# Reading a nanobody interface on integration host factor subunit beta

The surface covered by this nanobody was a largely hydrophobic, helical face of bacterial integration host factor subunit beta, bordered by a strand and some charged residues. Nothing here was made or assayed, so the structures and binding outcomes are all computed.

Target sequence: MNKSELIKALAEETNIPFDDASLVVNTFIDAMKKSLIAGERIEIRGFGSFKIKEYGGYAGRNPKTGESVSVIPKRLPFFRAGKELKEFINQ

Starting nanobody: QVKLQESGGGLVQPGESLTLSCAVSVRIDSLGLLGWYRQAPGKQREMVASILFNGRTIYLDSVKGRFTVSRDNTKNTVKLQMNSLKPEDTAIYYCNALRLTAAGASFYWGQGTQVTVSS

Numbering runs sequentially along each chain and follows no antibody scheme. At the start, binder Leu33, Leu52, Phe53, Leu98 and Leu100 surrounded target Phe28, while binder Tyr37, Phe107 and Trp109 covered target Val24. A script chose the replacements, all in the binder, and each step was compared with the incumbent, the best design up to that point.

## The loops around target Phe28

Step 1, L52F+F53E, weakened predicted affinity. In CDR2, Leu52 had rested on target Phe28, Ala31 and Met32, and Phe53 on Phe28, Met32 and Ile42. The variant could not be placed reliably, so its contacts were unknown. Extra bulk at 52 or a charge beside this greasy patch could have been responsible.

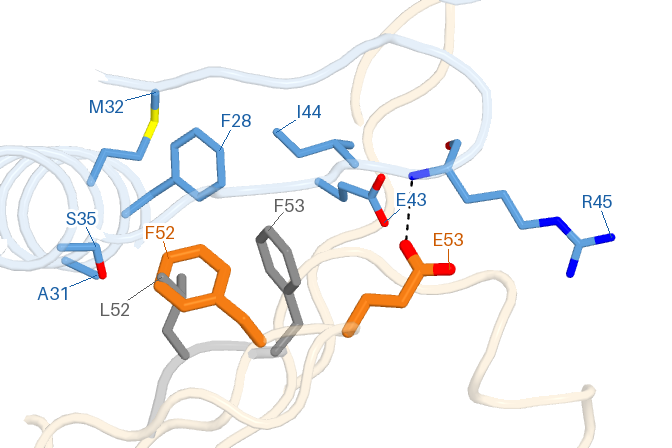
L52F+F53E near target Phe28, Ala31 and Met32, with old side chains in gray, new ones in orange and target residues in blue. In every panel, a dashed line is a polar contact in that particular model; a bond that most other predictions lack is treated as absent in the text.

In step 2, the G32N+L33P variant was a weaker predicted binder than the incumbent. In CDR1, Gly32 had grazed target Phe28, and Leu33 had lain against Thr27 and Phe28. No dependable pose emerged. Proline removes leucine's reach and constrains the backbone, though the polar asparagine may also have hurt.

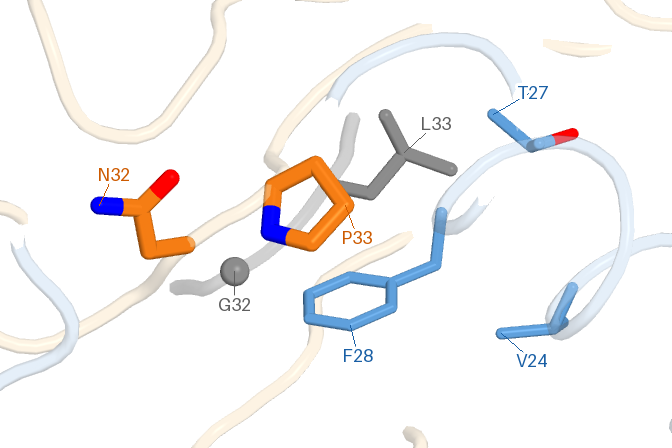
G32N+L33P beside target Val24, Thr27 and Phe28.

Step 3, L33P+F107Y, was expected to weaken binding. Besides losing Leu33 again, it added a hydroxyl to the CDR3 ring that covered target Ile16, Ala21, Val24 and Val25. The pose was uncertain, and with proline present, tyrosine could not be judged separately.

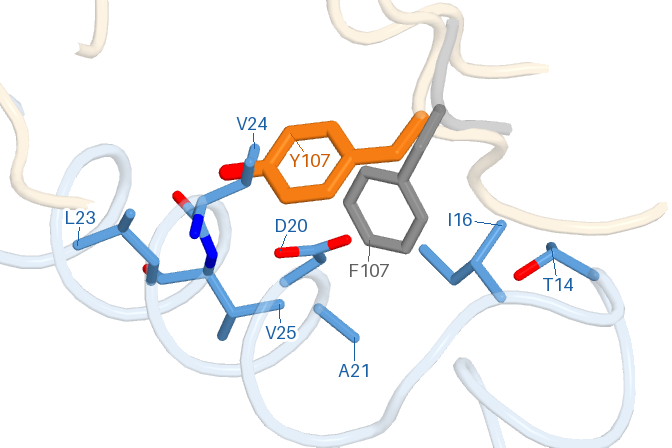
F107Y overlaid on the earlier pose, near target Ile16, Ala21, Val24 and Val25.

Step 4, L52E+S106N, lowered predicted affinity and left the binding mode unresolved. Ser106 in CDR3 had only brushed target Thr14. I suspected Glu52 more, since a carboxylate is costly to bury against target Phe28, Ala31 and Met32.

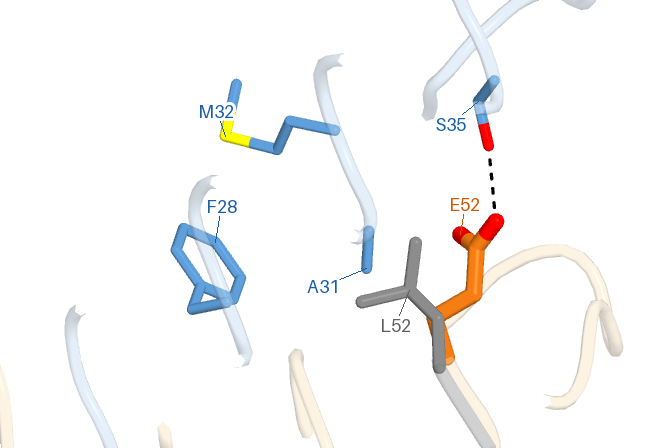
L52E near target Phe28, Ala31 and Met32.

## The target's strand and nearby edge

In step 5, F53S+L100I gave a much stronger predicted binder and became the incumbent. Ser53 traded the ring's hydrophobic contacts for a hydrogen bond to the backbone of target Glu43. In CDR3, Ile100 kept leucine's contact with target Phe28 and also reached Ile44 and Phe47.

Binder Leu52 and Asn54 now settled against target Ile42, and binder Arg45 against target Asp20. Removing the ring may have let CDR2 approach the strand more closely, but the two replacements were never separated.

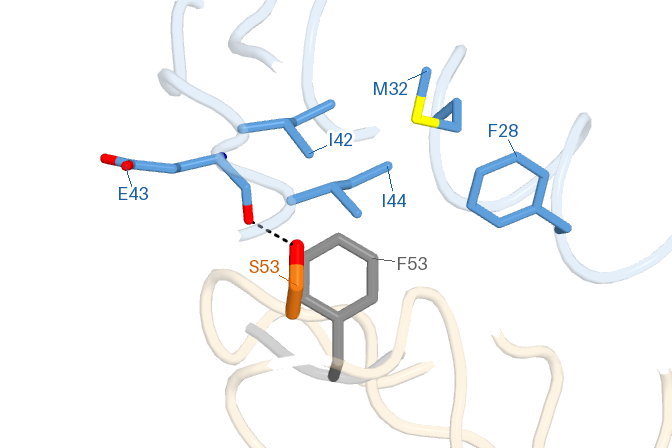
F53S near target Phe28, Ile42, Glu43 and Ile44.

Step 6, R27Q+A103I, was expected to leave binding about the same, and the incumbent stayed. Gln27 removed a CDR1 positive charge near target Arg45 but made little contact. In CDR3, Ile103 skimmed target Phe88 as alanine had, while binder Ala102 lost its packing there. Relieving the apparent repulsion brought no net benefit in this pair.

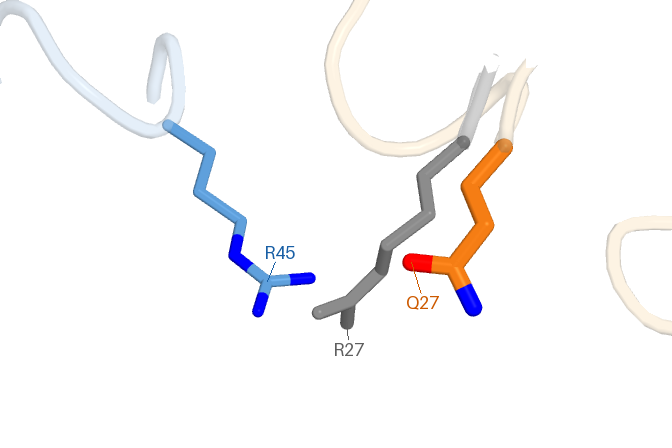
R27Q beside target Arg45.

## Along the target's central helix

Step 7, S50M+A103I, sharply reduced predicted affinity. Met50 in CDR2 pressed on target Thr27, which serine had scarcely reached, and Ile103 packed on target Phe88. Meanwhile, binder Ile58 lost Thr27 and binder Arg45 lost its packing on target Asp20. Because A103I had been tolerated in step 6, methionine was the likelier culprit, perhaps by crowding the helix.

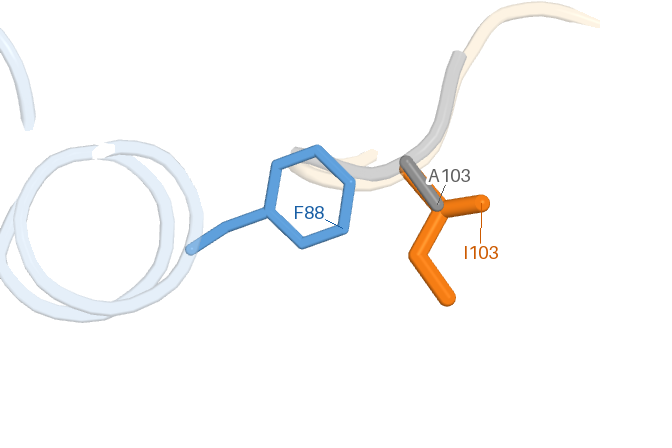
A103I beside target Phe88.

In step 8, the I58M+L98F variant was a stronger predicted binder and took over as incumbent. Ile58, at the end of CDR2, had touched target Thr27 and Ala31, whereas the longer methionine lay along Asp30, Ala31 and Lys34. In CDR3, Phe98 retained target Phe28 and added Val24. Both plausibly covered more nonpolar surface, and neither could claim the gain alone.

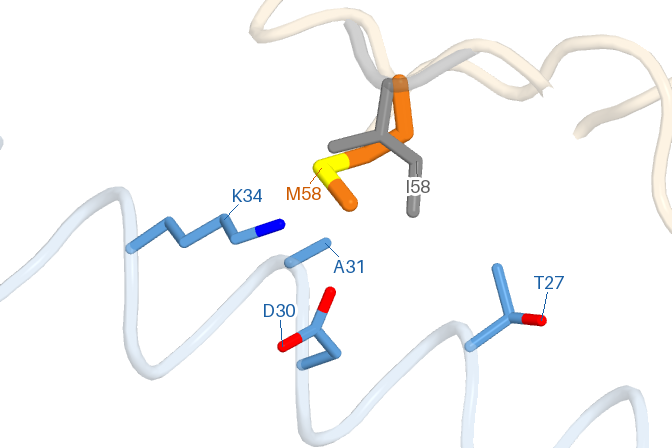
I58M near target Thr27, Asp30, Ala31 and Lys34.

Step 9, L33Q+N96L, was expected to weaken binding greatly. Gln33 kept target Phe28 and hydrogen-bonded to the backbone of Val24, but gave up packing on Thr27. Leu96 in CDR3 packed on Val24, which asparagine had only grazed, and binder Ala102 lost target Glu84. The new contacts did not explain the loss, though burying an amide in leucine's place may have been expensive.

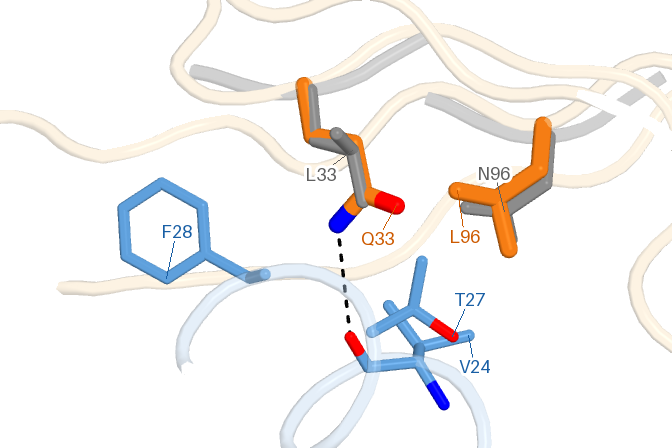
L33Q+N96L near target Val24, Thr27 and Phe28.

## Where CDR1 meets the target

Step 10, G32W+N96E, cut predicted affinity severely, and no trustworthy complex was obtained. Gly32 had sat just at the edge of target Phe28 and Ile44, and Asn96 at the edge of Val24. Tryptophan may have been too large, or glutamate too polar for a spot beside valine.

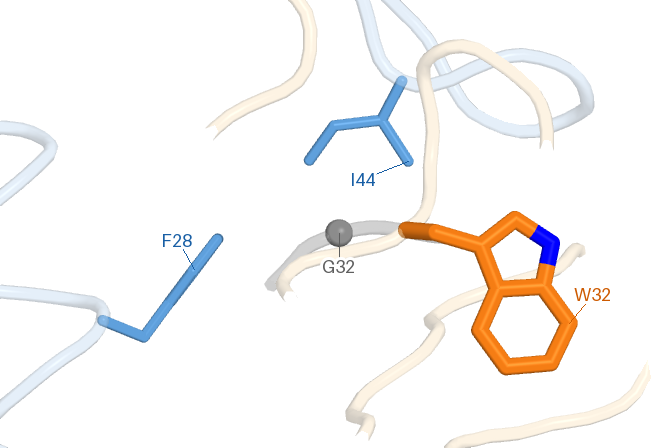
G32W overlaid on the earlier pose, near target Phe28 and Ile44.

In step 11, D29F+L33R made a far weaker predicted binder, again with an unsettled pose. It removed a CDR1 acid from the vicinity of target Arg45 and replaced the leucine on target Thr27 and Phe28 with a charged group. Either could have been unfavorable.

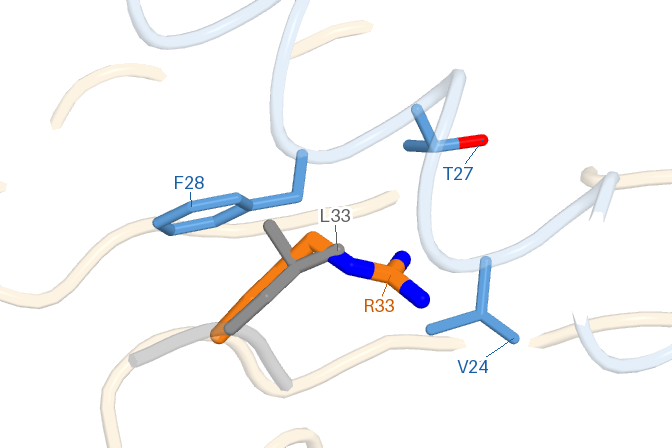
L33R overlaid on the earlier pose, near target Val24, Thr27 and Phe28.

Step 12, G32A+T101Q, was expected to improve binding, and both replacements entered the incumbent. Alanine's methyl packed against target Phe28 and Ile44, where glycine had hardly made contact. Gln101 in CDR3, like threonine, stayed marginal to target Gly46 and Phe47, and binder Ala102 lost target Glu84. Filling a small gap at 32 was the natural interpretation, although no variant isolated it.

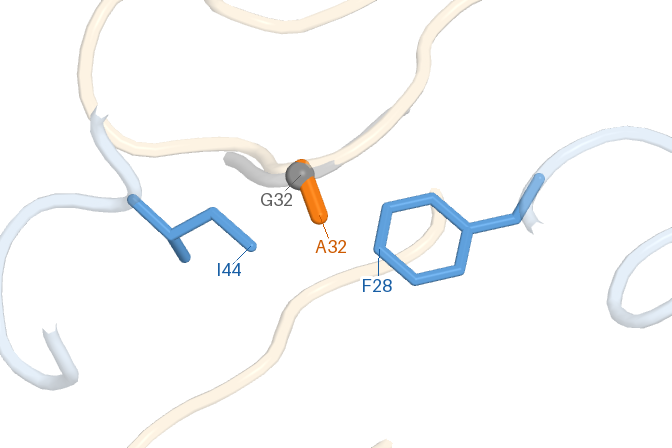
G32A beside target Phe28 and Ile44.

## The CDR1 and CDR2 side of the interface

Step 13, S30P+S50K, strongly weakened predicted affinity and yielded no credible placement. Ser30 had lightly touched target Arg45, and Ser50 target Thr27. Proline might have distorted CDR1, while lysine, like methionine before it, suggested that position 50 had little room for a long side chain.

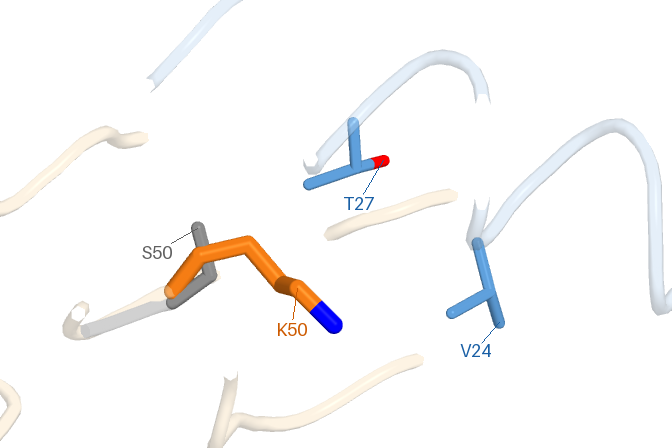
S50K overlaid on the earlier pose, near target Val24 and Thr27.

In step 14, the A32I+S106Q variant was a weaker predicted binder than the incumbent. Ile32 met the same target Phe28 and Ile44 as alanine, and Gln106 remained peripheral to target Thr14. However, binder Leu52 lost target Met32, and binder Asn54 lost target Ile42. The branched side chain may have nudged CDR2 away, consistent with space for only about a methyl at 32.

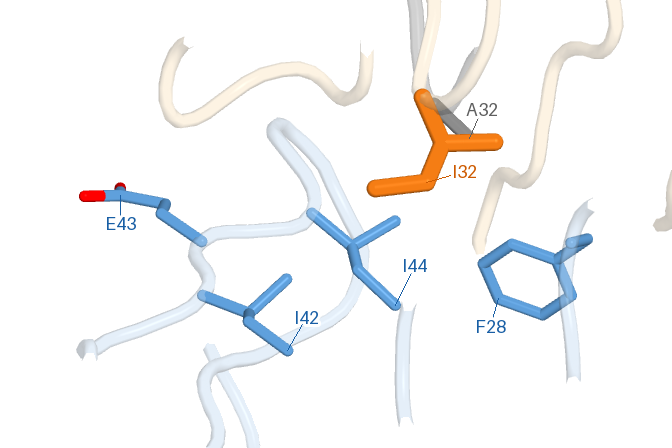
A32I near target Phe28, Ile42 and Ile44.

Step 15, L33N+N54T, was expected to weaken binding substantially, and the nanobody adopted a different pose. Asn33 packed on and hydrogen-bonded to target Thr27 but no longer covered Phe28. Asn54 had bonded to target Ser35 and the Arg41 backbone while touching Ile42; Thr54 instead bonded to and rested on target Asp30. The new hydrogen bonds apparently did not make up for the old arrangement.

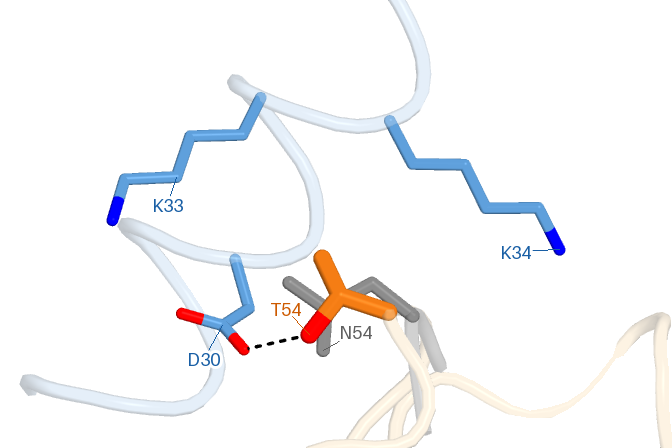
N54T near target Asp30, Lys33 and Lys34, with the old binder overlaid on the new pose.

Step 16, R56P+F98K, caused a large drop in predicted affinity, with no reliable pose. Arg56 in CDR2 had lain along target Lys34, Ser35 and Glu40, forming a salt bridge with the glutamate that proline cannot make. Lys98 also put a charge where phenylalanine had covered target Val24 and Phe28.

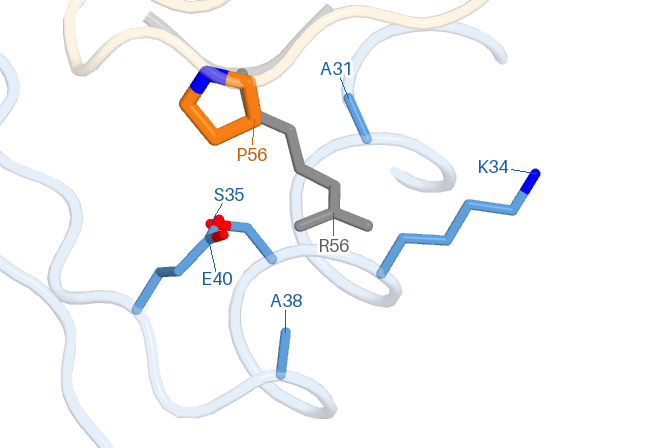
R56P overlaid on the earlier pose, near target Lys34, Ser35 and Glu40.

## The complex as a whole

The best design came from step 12 and carried G32A+F53S+I58M+L98F+L100I+T101Q. Its predicted binding was far better than the starting nanobody's, and its interface was modelled with confidence.

Final nanobody: QVKLQESGGGLVQPGESLTLSCAVSVRIDSLALLGWYRQAPGKQREMVASILSNGRTMYLDSVKGRFTVSRDNTKNTVKLQMNSLKPEDTAIYYCNAFRIQAAGASFYWGQGTQVTVSS

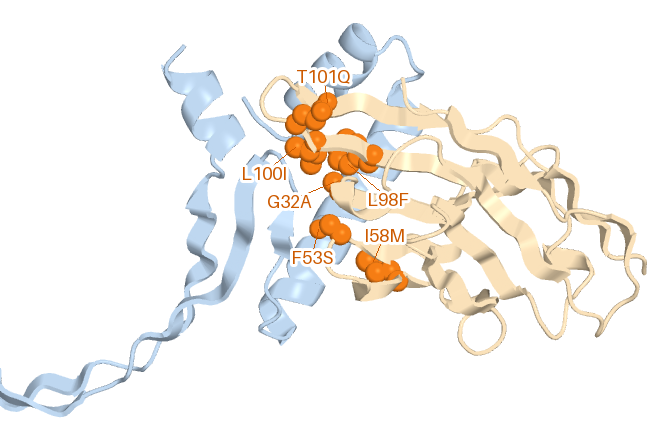
The whole final complex, with the target in pale blue, the binder in pale orange and side chains that differ from the start as orange spheres.

## What this target wants

The predictions favored a close-fitting hydrophobic ring around target Phe28: binder Ala32, Leu33, Leu52, Phe98 and Ile100. Aromatic binder residues Tyr37, Phe98, Phe107 and Trp109 covered the neighboring patch at target Val24.

At the rim, they favored a small hydrogen-bonding residue at binder 53 for the target Glu43 backbone, Asn54 for target Ser35 and the Arg41 backbone, and a flexible methionine at 58 along the helix. Salt bridges joined binder Arg56 to target Glu40, binder Arg45 to target Asp20, and binder Asp29 to target Arg45.

The predictions disfavored variants with proline or polar residues at binder 33, charges at 52, 53 or 98, long side chains at 50, or anything tried that was larger than alanine at 32. Every replacement came paired with another, so these preferences remained inferences. Added contacts were a useful guide only when the surrounding interface held together.